Interviewer: The target is a HEAT repeat-containing protein from Achromobacter sp. MFA1 R4, or possibly one domain of it: MANLYTKSEIERLLGSTDRSVVADALLNLCFNSDDPEWILDKCIQAIKDGGDDEIKGLAITCIGHVARMHKRIDRNRVMPILDRELDNPVLSGRAQDALDDIDQFVE

The starting binder is a nanobody, numbered sequentially along its chain: QVQLVESGGGLVQSGDSLRLSCTASGRTISSIYLGWYRQAPGKRRELVADIRRDGKTNYADSVKGRFTISRDNTKDTVYLQMNSLKPEDTAVYYCNAIDASDFQEYWGKGTQVTVSS

Computed backbone of the complex, before any changes:
């Protein structure tokens, strides 16, 4: 969906009980925002608040995309989260992919 | 399980064109994100172009105006039309996708593009 959402609208959609609404909001913020710090805030929040491994996984993948697109990421904020998810057998592959993105793309 | 399969690579001369394509194998996917990346020897993998399900595109500055990404949702295939190729475009080109059903990311094994001067 090619919608131009404000940050406020995205933040409301991220609070939805409908996981497809949350996923669409994550994809919108990840690919349509020029604000990498805000993208990172929302991805970290989704990982910390998530009871849904698919939503957490998408947020982890979005962290990797921040590294690819912006070539900068606050490692102090993301590394503990990604390292923790390496121990999660459902999410470990996605966590490793995001770590690889940080290694490959961040200057 | 799902494997992205690139094709269309090869050896060409400077100034030539090539068209790369990428299709999922295993099961059909419905991609919310499709991207082309490349990696030259001794360099980091870099984004070349991407396209979202809504048709929005993004290009690296080094290829803007020469390369065109497109998608055919009926075939779940992404294309990279590469015109005015230069020796610095020599790389392995990788397809990348995020599937709408499970939000998982998939990578292809890559296809070699070599541009001789």

Where is the site?

Designer: On a mostly helical target surface, where nonpolar residues such as Leu27, Phe31 and Met69 lie among polar ones such as Asp24, Asn32, His65 and Arg68. Every structure and outcome here is computed, with nothing measured. The starting nanobody has no reliable predicted pose.

Interviewer: What does Glu105Trp do in the binder's CDR3?

Designer: It underperforms the start in silico. An acid becomes a large aromatic, but neither design docks convincingly, so contacts cannot say why.

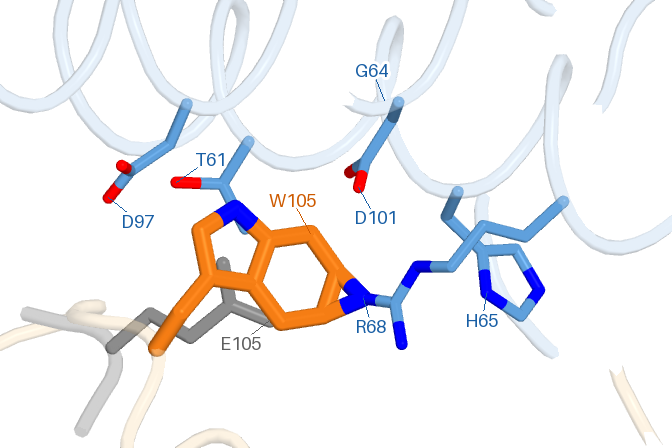
Glu105Trp near target Thr61, His65 and Arg68, with the old side chain gray, the new one orange and target residues blue. Throughout, dashed lines are the polar contacts of just the one model drawn; the text goes by what most predictions agree on, which may be fewer bonds.

Interviewer: And Asp102Ile, in the same loop?

Designer: That variant is less likely to bind, by the model. Trading a charge for a hydrophobic branch leaves the pose unresolved.

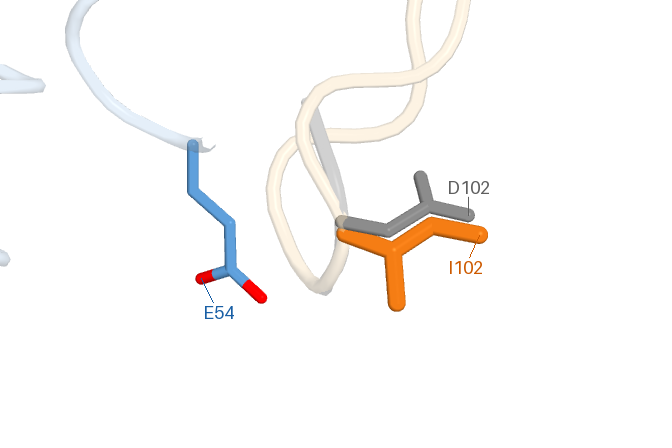
Asp102Ile with target Glu54.

Interviewer: What about Ile32Thr in CDR1?

Designer: It is predicted to diminish binding. Threonine is smaller and more polar, but there is still no dependable interface to interpret.

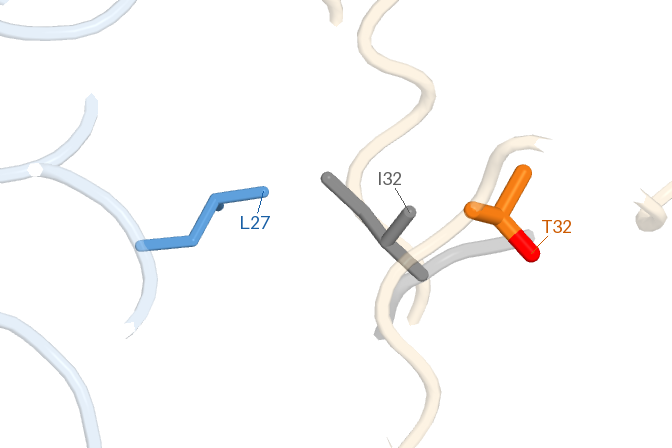
Ile32Thr with target Leu27.

Interviewer: How does Lys56Arg/Ile98Gln fare, spanning CDR2 and CDR3?

Designer: It outperforms the start in silico and becomes the incumbent, our best design so far. A credible pose appears: Arg56 hydrogen-bonds to target Asn32, while Gln98 rests against target Leu27 and Phe31 and hydrogen-bonds to His65. These polar bonds may help orient the nanobody, though neither edit can take the credit alone.

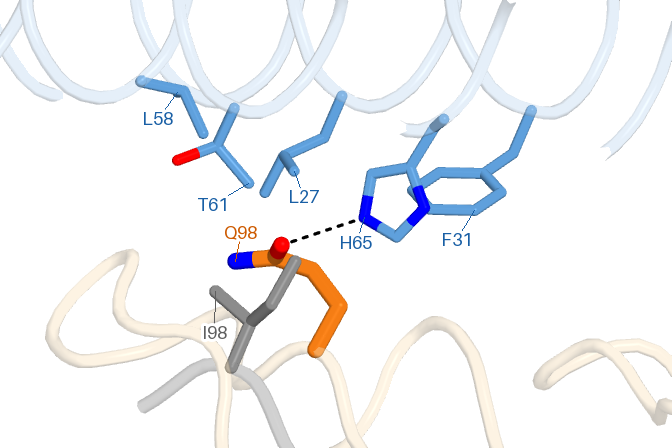
Ile98Gln among target Leu27, Phe31, Thr61 and His65.

Interviewer: With both carried forward, what does Gln104Asp do in CDR3?

Designer: It is predicted to destabilize the complex severely. Binder Gln104 hydrogen-bonds to target Arg94, and with aspartate the pose becomes uncertain. An acid might seem to suit arginine, but perhaps this shorter one lacks the reach.

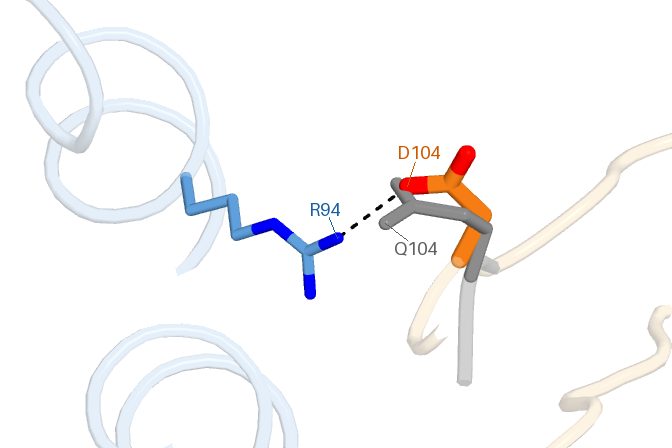
Gln104Asp with target Arg94.

Interviewer: And Arg56Trp?

Designer: By the model, it is far less likely to bind. Arginine's hydrogen bond to target Asn32 gives way to no clear docking at all. A rigid, bulky ring may be a poor partner for that amide.

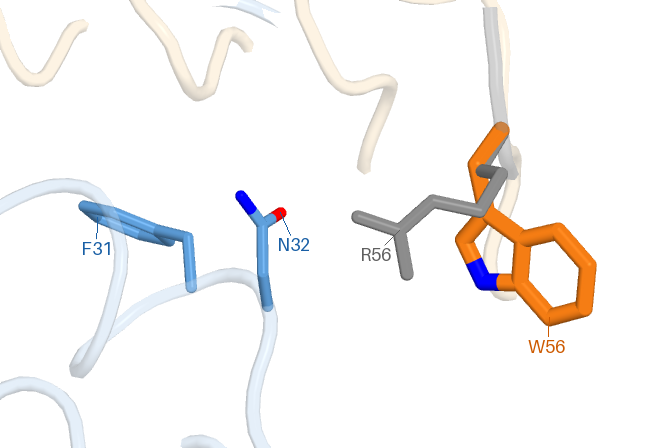
Arg56Trp laid onto the earlier pose, with target Phe31 and Asn32.

Interviewer: What about Arg53Trp/Ala100Phe, in CDR2 and CDR3?

Designer: The pair underperforms badly in silico. In the incumbent, Arg53 has no consistent partner and Ala100 only grazes target Leu27. With the two aromatics, no reliable pose remains. Crowding is plausible, but either edit could be responsible.

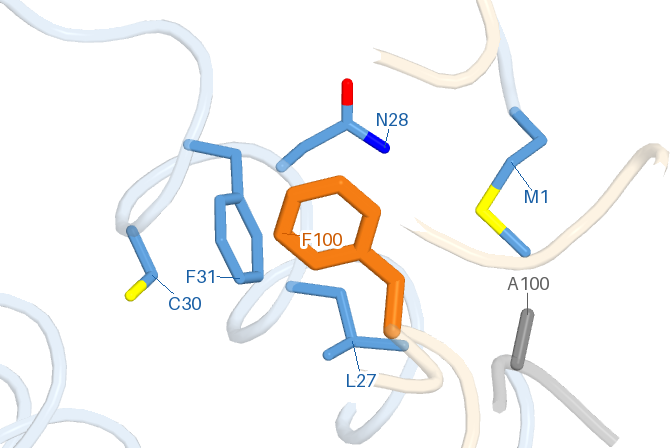
Ala100Phe laid onto the earlier pose, with target Leu27, Asn28 and Phe31.

Interviewer: What happens with Arg56Val?

Designer: It is predicted to diminish binding sharply, and the pose is lost. Valine's side chain cannot replace the hydrogen bond to target Asn32. Since tryptophan also fares poorly, this position may prefer a polar residue.

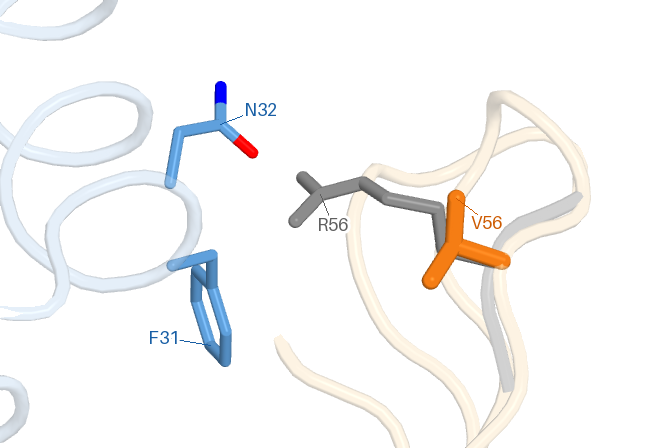
Arg56Val laid onto the earlier pose, with target Phe31 and Asn32.

Interviewer: And Tyr33Arg in CDR1?

Designer: That is much less likely to bind, by the model. Tyr33 lies against target Phe31, whereas the arginine variant finds no settled placement. A flexible, charged chain is probably a poor substitute for ring-to-ring packing.

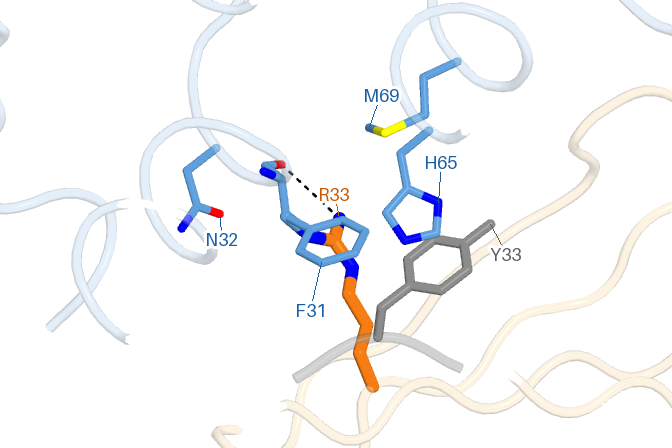
Tyr33Arg with target Phe31, Asn32 and His65.

Interviewer: What does Arg52Ser do in CDR2?

Designer: It is predicted to stabilize the complex, and becomes the incumbent. Arg52 leans on target Phe31 and hydrogen-bonds to its backbone; serine bonds to target Asn32 instead, and the pose shifts. Binder Tyr33 gains a hydrogen bond to target Asp24 and packing against Leu27 and Asn28. Meanwhile, binder Ile32 leaves target Leu27 and Phe31, and binder Asn96 loses its bond to target Arg68. The smaller residue may let the nanobody seat more favorably.

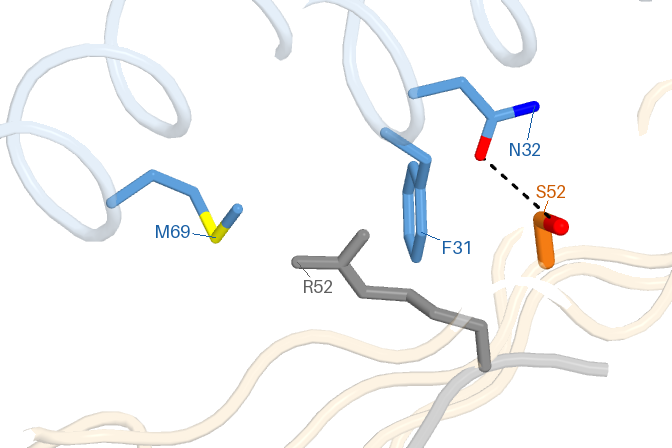
Arg52Ser with target Phe31, Asn32 and Met69.

Interviewer: From there, how does Tyr33Leu/Glu105Val fare?

Designer: It underperforms heavily in silico, with no trustworthy pose. Leucine lacks the ring and hydroxyl with which Tyr33 meets target Asp24, Leu27, Asn28 and Phe31. Valine cannot keep Glu105's salt bridge to target Arg68. Either loss, or both, could explain it.

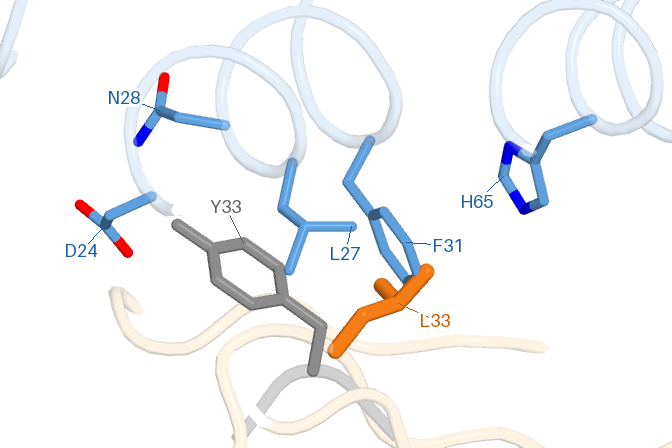
Tyr33Leu laid onto the earlier pose, with target Asp24, Leu27, Asn28 and Phe31.

Interviewer: And Leu34Met/Asp54Ala, in CDR1 and CDR2?

Designer: The model makes this variant far less likely to bind, and cannot place it with confidence. Binder Leu34 only brushes target Phe31, as binder Asp54 does target Asn28 and Asn32. Such faint contacts don't explain the result, though loop shape might be involved.

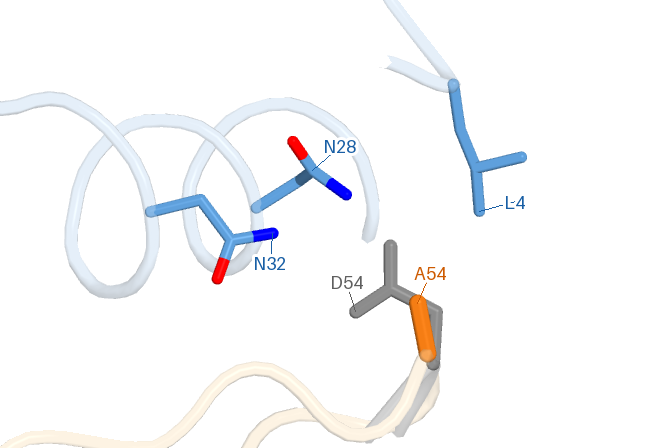
Asp54Ala laid onto the earlier pose, with target Leu4, Asn28 and Asn32.

Interviewer: What about Gln98Leu in CDR3?

Designer: It is predicted to boost binding and is carried forward. By now Gln98 touches only target Leu27, while leucine packs against both Leu27 and Phe31. A nonpolar side chain seems to suit that patch in this pose. The start has isoleucine here and no clear pose, so shape or the surrounding edits probably matter too.

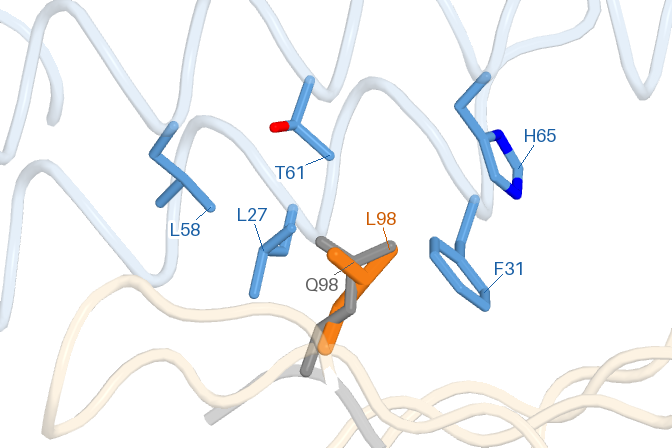
Gln98Leu among target Leu27, Phe31, Leu58 and Thr61.

Interviewer: What does Asp50Tyr do in CDR2?

Designer: It is predicted to destabilize the complex greatly. Tyrosine keeps aspartate's contact with target Phe31, adds a hydrogen bond to that residue's backbone and reaches target Met69. Binder Leu98 and Glu105 also pick up target His65. But binder Tyr33 loses its bond to target Asp24 and its packing on Asn28, and binder Arg53 leaves Asp24 too. The ring may pry the nanobody away from that end of the site, costing more than it gains.

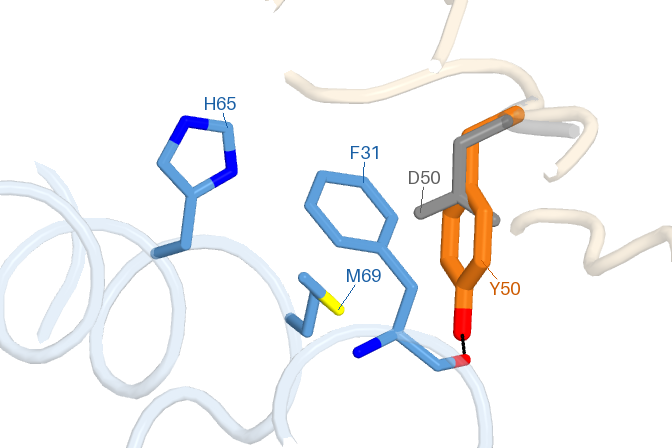
Asp50Tyr with target Phe31, His65 and Met69.

Interviewer: And Arg56Ser/Asn58Met, both in CDR2?

Designer: Together they outperform the incumbent in silico and replace it. Arg56 at this stage merely packs against target Asn32, and serine, still polar, just skims it. Position 58 trades asparagine's hydrogen bond to the backbone of target Phe31 for methionine packing against target Met69. That hydrophobic contact may help, but the two effects cannot be separated.

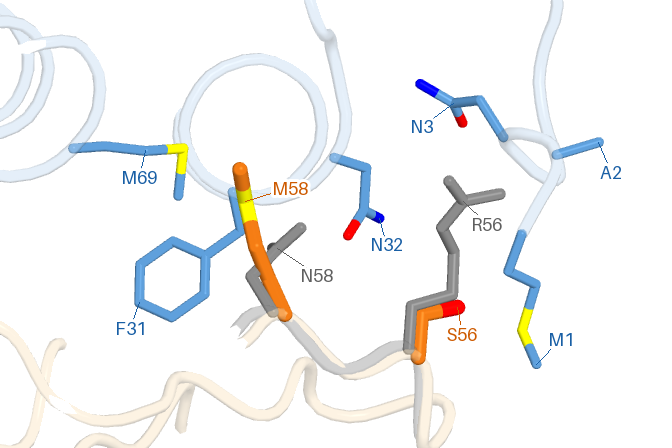
Arg56Ser/Asn58Met with target Phe31, Asn32 and Met69.

Interviewer: How about Ser52Gln?

Designer: It is predicted to diminish binding steeply. Serine hydrogen-bonds to target Asn32, while glutamine leaves the docking unresolved. Its longer reach may misplace the polar group. Size alone is an incomplete explanation, since arginine supports the earlier pose.

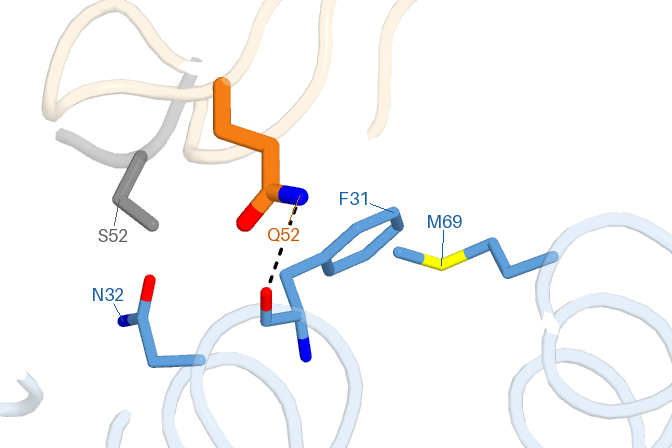
Ser52Gln with target Phe31, Asn32 and Met69.

Interviewer: And Leu98Phe?

Designer: It underperforms in silico. Phenylalanine keeps leucine's contacts with target Leu27 and Phe31 and adds Thr61 and His65, so the contacts alone don't explain the decline. The ring may simply fit less comfortably.

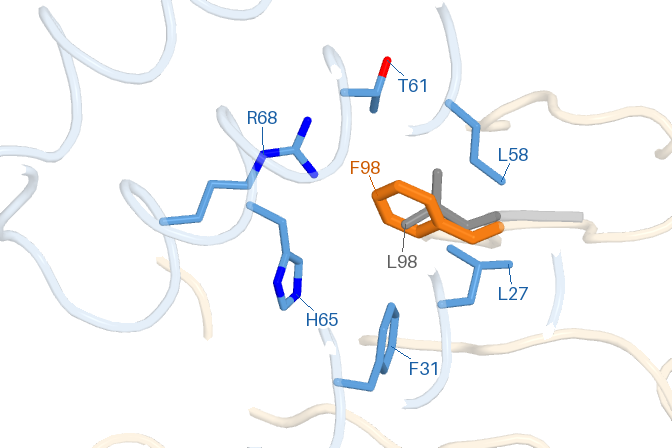
Leu98Phe among target Leu27, Phe31, Thr61 and His65.

Interviewer: Which design is best overall?

Designer: The one carrying Arg52Ser/Lys56Ser/Asn58Met/Ile98Leu relative to the start. By the model, it is far more likely to bind and has a well-defined interface. Its sequence is: QVQLVESGGGLVQSGDSLRLSCTASGRTISSIYLGWYRQAPGKRRELVADISRDGSTMYADSVKGRFTISRDNTKDTVYLQMNSLKPEDTAVYYCNALDASDFQEYWGKGTQVTVSS

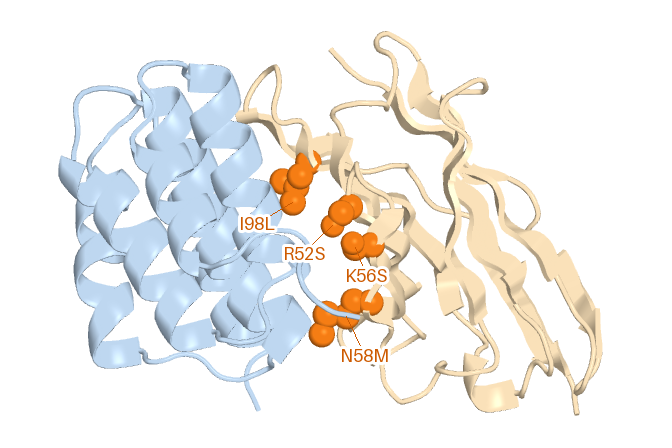
The whole final complex, with the target pale blue, the binder pale orange and side chains that differ from the start as orange spheres.

Interviewer: What does this target want from a binder?

Designer: The predictions favor covering target Leu27 and Phe31 with a medium aliphatic residue, Leu98, and with Tyr33, whose hydroxyl also reaches target Asp24. Around that core they favor a small hydrogen-bonding residue at binder position 52 for target Asn32, a compact Asp50 bonding to target His65, and Ser56 paired with a hydrophobic Met58 against target Met69. Binder Arg53 and Glu105 form salt bridges with target Asp24 and Arg68, respectively.

Some contacts are modelled but never varied. Binder Phe103 packs among target Arg19, Ala23, Glu54, Ile55 and Leu58. In the framework, Tyr37 bonds to target Arg68, Arg44 bonds to the backbone of target Asp103 and Gln104, Arg45 meets target Phe105, and Leu47 meets target Met69.

In the binder, the predictions argue against aromatics at 50, 56 and 98, valine at 56, glutamine at 52, aspartate at 104 and arginine in place of Tyr33. They favor side chains that fit and preserve neighboring contacts over those that merely touch more of the target.